An exposed surface rich in aspartate and glutamate poses a chemical problem: its polar groups are already well served by water, and a binder must replace whatever water it displaces. The site on this MarR family transcriptional regulator, from Halobacteriales, mixes such acids with aromatic and aliphatic side chains across helices and loops. Every structure and outcome here was computed, and none was measured in an experiment.

The target sequence: MSANSKRSDWDSVESLDWMLSVDDRLLTYFGKHGPGLCPEAAGMLGLHVSFAEKRCETLCDHGFLRKCNTRYHLTDIGQQYLDTDE

The starting antibody Fv: VH: QVQLQESGPGLVKPSETLSVTCTVSGGSVDVPYAYWGWIRQPPGKGLEWIGSIYHRGKTHYNPSLKSRVTISVDTSKNQFSLKLSSVTAADTAVYYCARGEKLLNSAGTIELPRWLQHWGQGTLVTVSS VL: DIQMTQSPSTLSASVGDSVTITCRASQSISDDLAWYQQKPGKAPKLLIYKASTLQSGVPSRFSGSGSGTEFTLTISSLQPDDFATYYCQQTKSSLLTFGQGTKLEIK

Binder residues carry HC or LC, for heavy or light chain, and unprefixed residues belong to the target. Numbering is sequential along each chain. Each trial was built on the current lead, the best design up to that point, and compared with it.

Trial 1 combined HC K58→R, HC S106→R and LC T53→V, and predicted binding was sharply reduced. In CDR-H3, HC S106 had hydrogen-bonded to the backbone of S8, D9 and S12, whereas arginine merely lay against D9. Valine, lacking a hydroxyl, traded the LC T53 hydrogen bond to R7 for contact with W10. HC R58 gained a salt bridge to D85, apparently too little compensation.

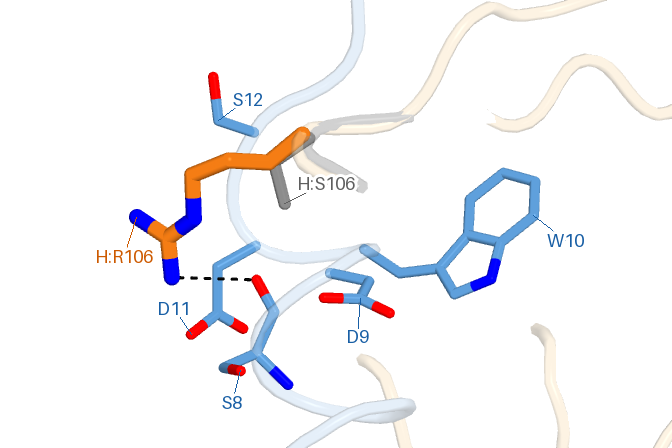
HC S106→R beside target S8 to S12, with the old side chain gray, the new one orange and target residues blue. These views use one predicted model apiece and draw its polar contacts as dashes; the description keeps to bonds found in a majority of the models.

Trial 2, LC Y49→H with LC T53→S, outperformed the starting design in silico. The framework tyrosine had only grazed W10 and V13, but histidine hydrogen-bonded to the W10 backbone. The CDR-L2 serine took D11 as its hydrogen-bond partner in place of R7. Smaller polar groups may fit this stretch better, though neither replacement was tested alone. Both were carried forward.

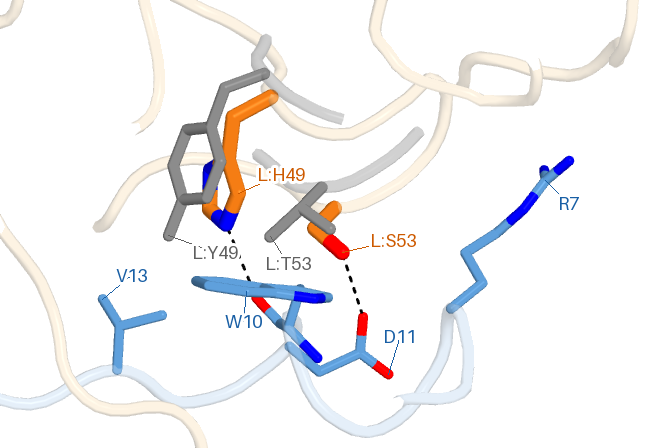
LC Y49→H and LC T53→S with target R7, W10, D11 and V13.

Trial 3 introduced HC N105→R, HC T109→S and HC E111→L, which reduced predicted binding. HC N105 had rested against D9 and W10, and HC E111 against W10; their successors made only glancing contacts around V13. HC position 109 stayed marginal to Q80. Loosening the hold on the W10 ring is a plausible cause.

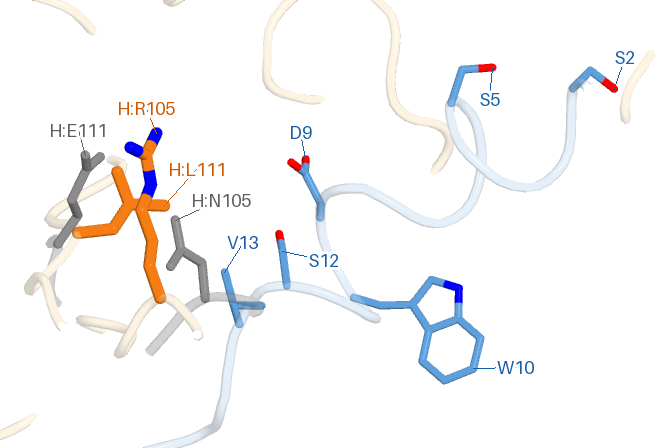
HC N105→R and HC E111→L near target D9, W10, S12 and V13.

With HC Y33→K and HC Y54→R, trial 4 underperformed in silico. The CDR-H1 tyrosine had covered L16, D17 and M19, while lysine reached toward Y81 and the T84 backbone. HC R54 kept contact with E86 without forming a salt bridge. A bridge from HC R99 to D17 appeared as one from HC R56 to D24 vanished, so the added charge seemed mainly to rearrange the interface.

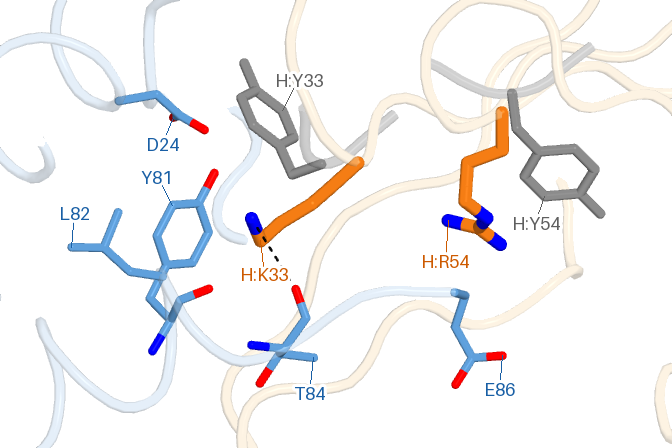
HC Y33→K and HC Y54→R with target D24, Y81, T84 and E86, the old binder overlaid on the new pose.

In trial 5, HC A107→G and HC P113→T improved predicted binding. Glycine gave up most of alanine's contact with D9, and threonine just brushed W10, so their own contacts do not explain the gain. Both allow more backbone freedom, which may have helped CDR-H3 settle: HC K102 gained a hydrogen bond to T84, and HC L103 met S15. This design became the current lead.

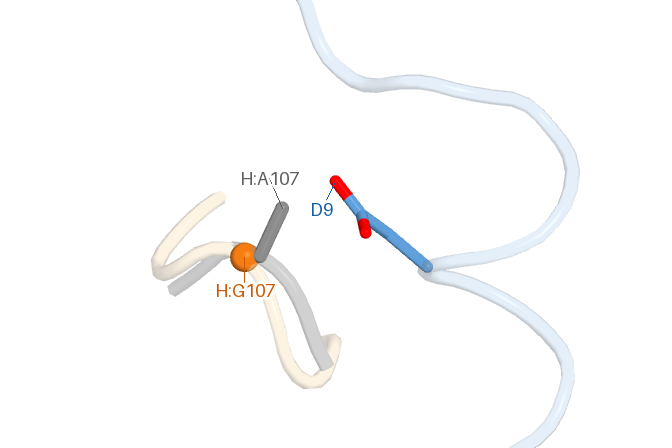
HC A107→G beside target D9.

Trial 6 paired HC T109→I with HC E111→K and left predicted binding essentially unchanged. Isoleucine lost threonine's contact with S5, while lysine lay against W10 as glutamate had. Tolerance of a charge reversal suggests that this contact depended little on the sign of the charge. Neither replacement was kept.

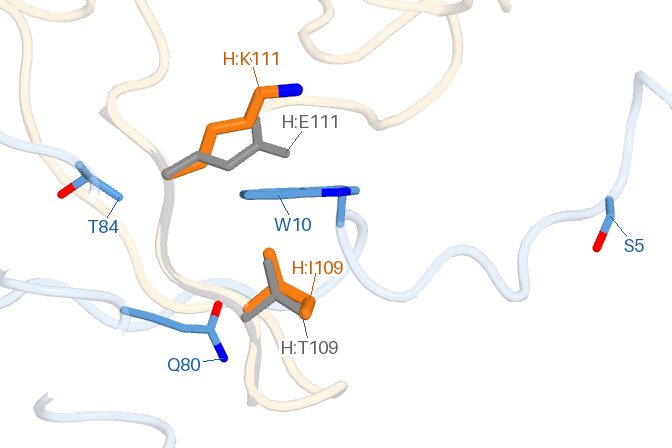
HC T109→I and HC E111→K among target S5, W10, Q80 and T84.

HC Y54→R, HC N105→K and LC S52→K made up trial 7, which underperformed badly in silico. All three positions lost their grip. HC R54 slipped off E86, HC K105 lacked asparagine's hydrogen bond to S5 and its close fit against D9 and W10, and LC K52 lost serine's hydrogen bond to R7. Lysine is probably a poor partner for that positively charged arginine.

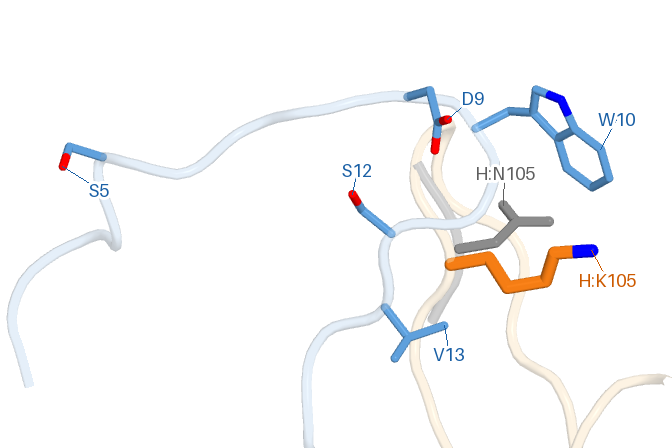
HC N105→K with target S5, D9, W10, S12 and V13.

Trial 8 brought HC Y33→H, HC R56→N and HC T109→I, and predicted binding improved. Histidine kept ring contact with L16 and M19, reached Y81 and hydrogen-bonded to the L16 backbone, plausibly suiting a greasy patch with a polar edge. HC I109 lay against S2 and S5. HC N56 surrendered the salt bridge to D24, which was therefore dispensable in this combination. All three entered the current lead, with their separate contributions unknown.

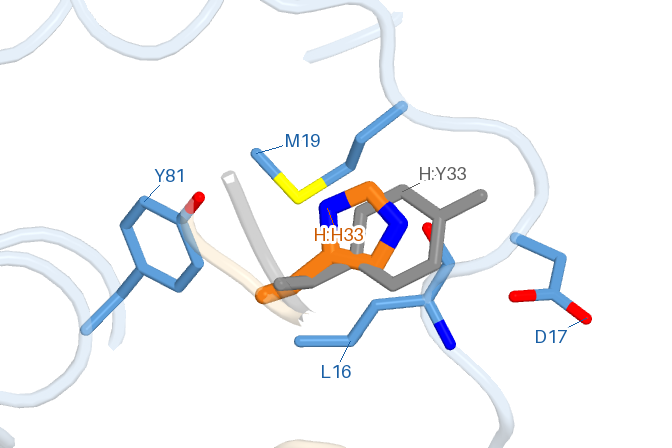
HC Y33→H against target L16, D17, M19 and Y81.

For trial 9, the replacements were HC L103→F, HC W115→L and LC S52→K; predicted binding was greatly reduced. The original residues had engaged V13, W10 and R7, respectively. The new complex could not be placed with confidence, so crowding by phenylalanine, loss of the tryptophan ring and repulsion from R7 remain conjectures.

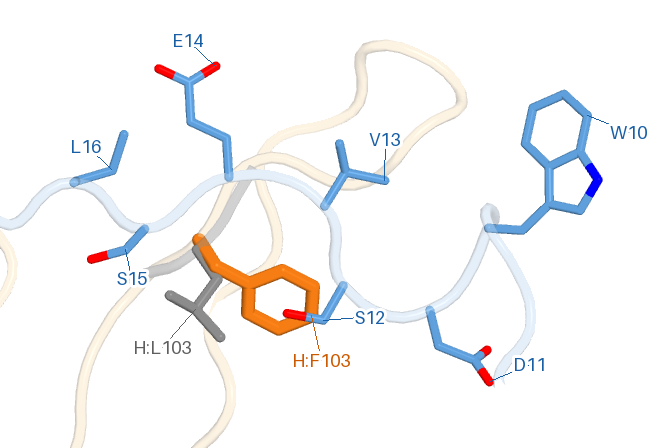
HC L103→F beside the target stretch from W10 to L16.

Trial 10 joined HC N105→K to HC E111→K and underperformed the current lead by a wide margin in silico. HC K105 formed a salt bridge with D9 but lost the hydrogen bond to S5, and HC H33 left M19 and Y81. HC K111 still touched W10. Its earlier tolerance casts suspicion on HC position 105, although the background differed. A new salt bridge alone did not signal a better design.

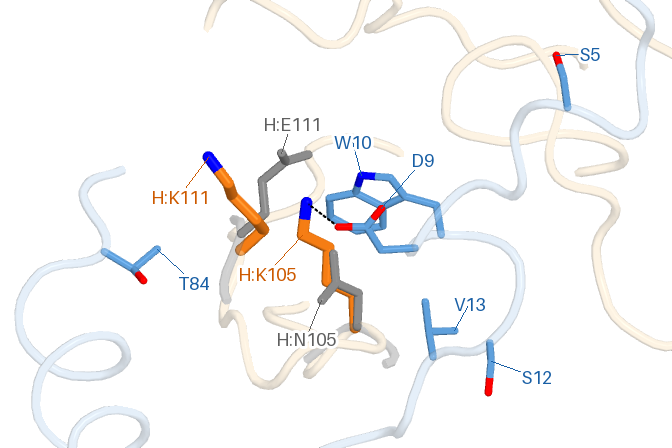
HC N105→K and HC E111→K near target S5, D9 and W10.

With HC L103→K and HC R114→H in trial 11, predicted binding was strongly reduced. Lysine preserved leucine's contact with V13, but histidine, shorter and mostly neutral, lost arginine's salt bridge to E86. Light-chain contacts with R7 and the D11 backbone also disappeared, suggesting that the disturbance spread.

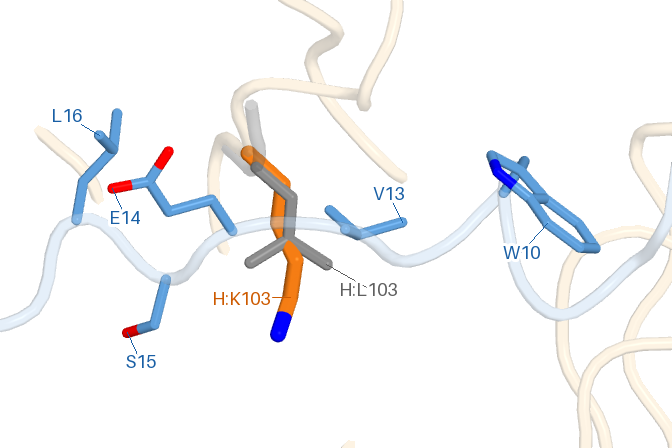
HC L103→K with target W10, V13, E14, S15 and L16.

Trial 12, carrying HC L103→Y, HC I110→Q and HC E111→Y, underperformed severely in silico. HC I110 had nestled among F64, I77, Q80, Y81 and T84, a largely hydrophobic patch where glutamine's amide could be costly to bury. The tyrosines added bulk where the old residues met V13 and W10. No reliable arrangement emerged to test either explanation.

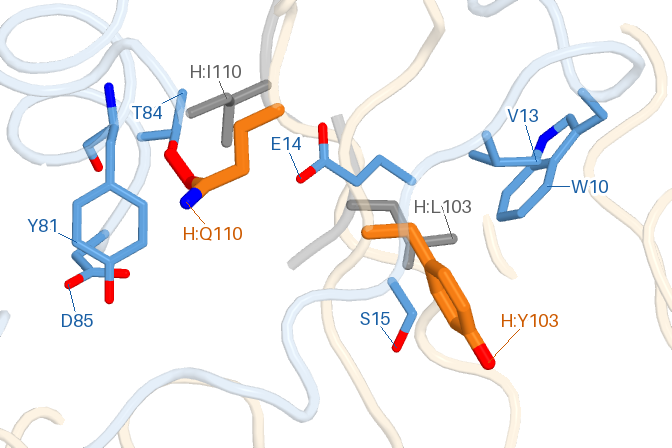
HC I110→Q and HC L103→Y near target W10, V13, Y81 and T84.

Trial 13 made the replacements HC R99→Y and LC S53→N, with a large reduction in predicted binding. Tyrosine lost arginine's salt bridge to D17 and found no stable partner. Asparagine touched W10 but reproduced none of serine's hydrogen bonds to W10 and D11. Being polar was apparently insufficient; the hydroxyl's reach and direction may have mattered.

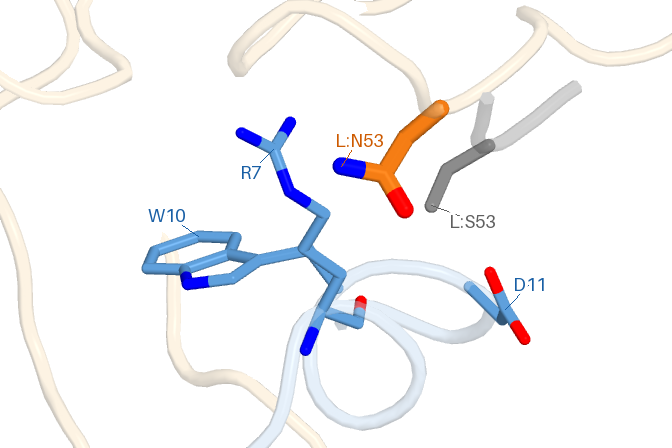
LC S53→N beside target R7, W10 and D11.

HC R99→V, HC N105→D and LC K50→R, in trial 14, also left predicted binding much reduced. Valine could not supply the charge that had paired with D17, aspartate put an acid where asparagine had met D9, and arginine altered a side chain that had lain against W10. The modelled complex was too uncertain to show which mattered.

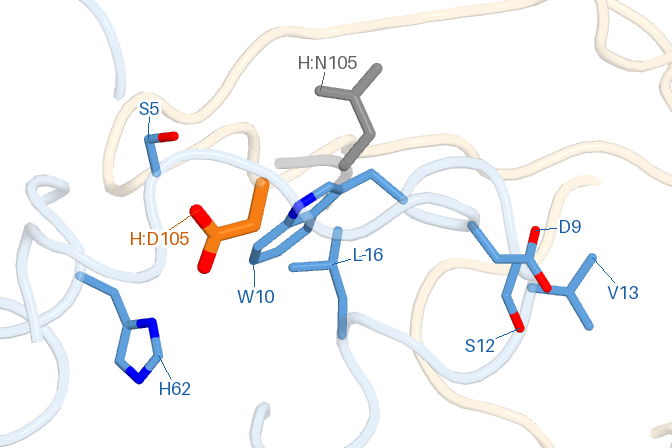
HC N105→D with target S5, D9, W10, S12 and V13.

Trial 15 combined HC K58→N and HC I110→Y, and it underperformed heavily in silico. Asparagine retained little of lysine's contact with E86. Tyrosine kept the backbone hydrogen bond to Q80 and touched F64, Y81 and now L16, but lost isoleucine's contacts with I77 and T84. A flat ring may fit this patch less well than a compact, branched side chain.

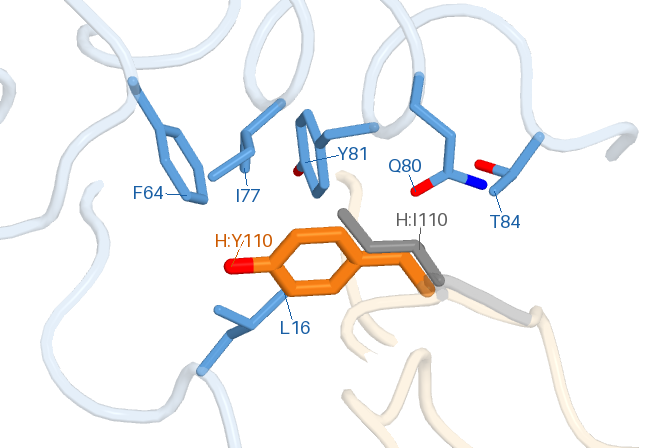
HC I110→Y among target L16, F64, I77, Q80, Y81 and T84.

The best design overall was that of trial 8. It carried HC Y33→H, HC R56→N, HC A107→G, HC T109→I, HC P113→T, LC Y49→H and LC T53→S, and far outperformed the start in silico, with a confidently modelled interface.

Its sequence: VH: QVQLQESGPGLVKPSETLSVTCTVSGGSVDVPHAYWGWIRQPPGKGLEWIGSIYHNGKTHYNPSLKSRVTISVDTSKNQFSLKLSSVTAADTAVYYCARGEKLLNSGGIIELTRWLQHWGQGTLVTVSS VL: DIQMTQSPSTLSASVGDSVTITCRASQSISDDLAWYQQKPGKAPKLLIHKASSLQSGVPSRFSGSGSGTEFTLTISSLQPDDFATYYCQQTKSSLLTFGQGTKLEIK

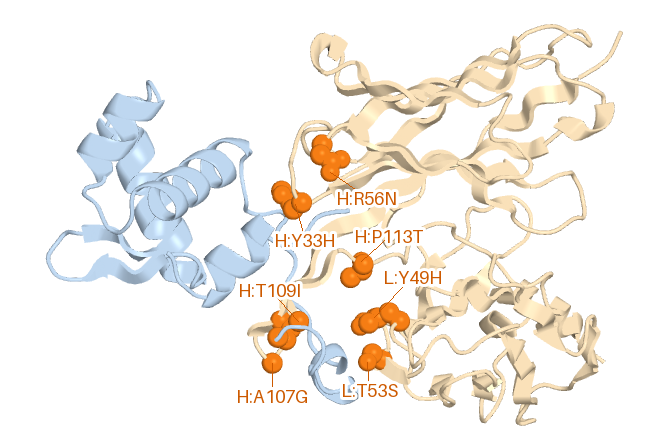
The whole final complex, with the target pale blue, the binder pale orange and side chains that differ from the start as orange spheres.

For this target, the predictions favor a CDR-H3 that joins backbone hydrogen bonding to a close hydrophobic fit. HC L104 and HC S106 pair with the backbone of E14, D9 and S12, while HC I110 supplies a branched aliphatic group to F64, I77 and Y81. HC L103 covers V13, HC W115 meets W10, and HC H33 offers a polar ring to L16 and M19. Around S5 to D11, they favor modest, neutral hydrogen-bonding residues: HC N105, LC H49, LC S52 and LC S53. Positive charge appears useful where it has a well-placed partner, as HC R99 has in D17 and HC R114 in E86.

Because replacements always came in groups, these preferences are inferences. The predictions argue against charge at HC 105, lysine beside R7, glutamine or tyrosine at HC 110, aromatics or lysine at HC 103, and adding basic residues simply because the target is acidic.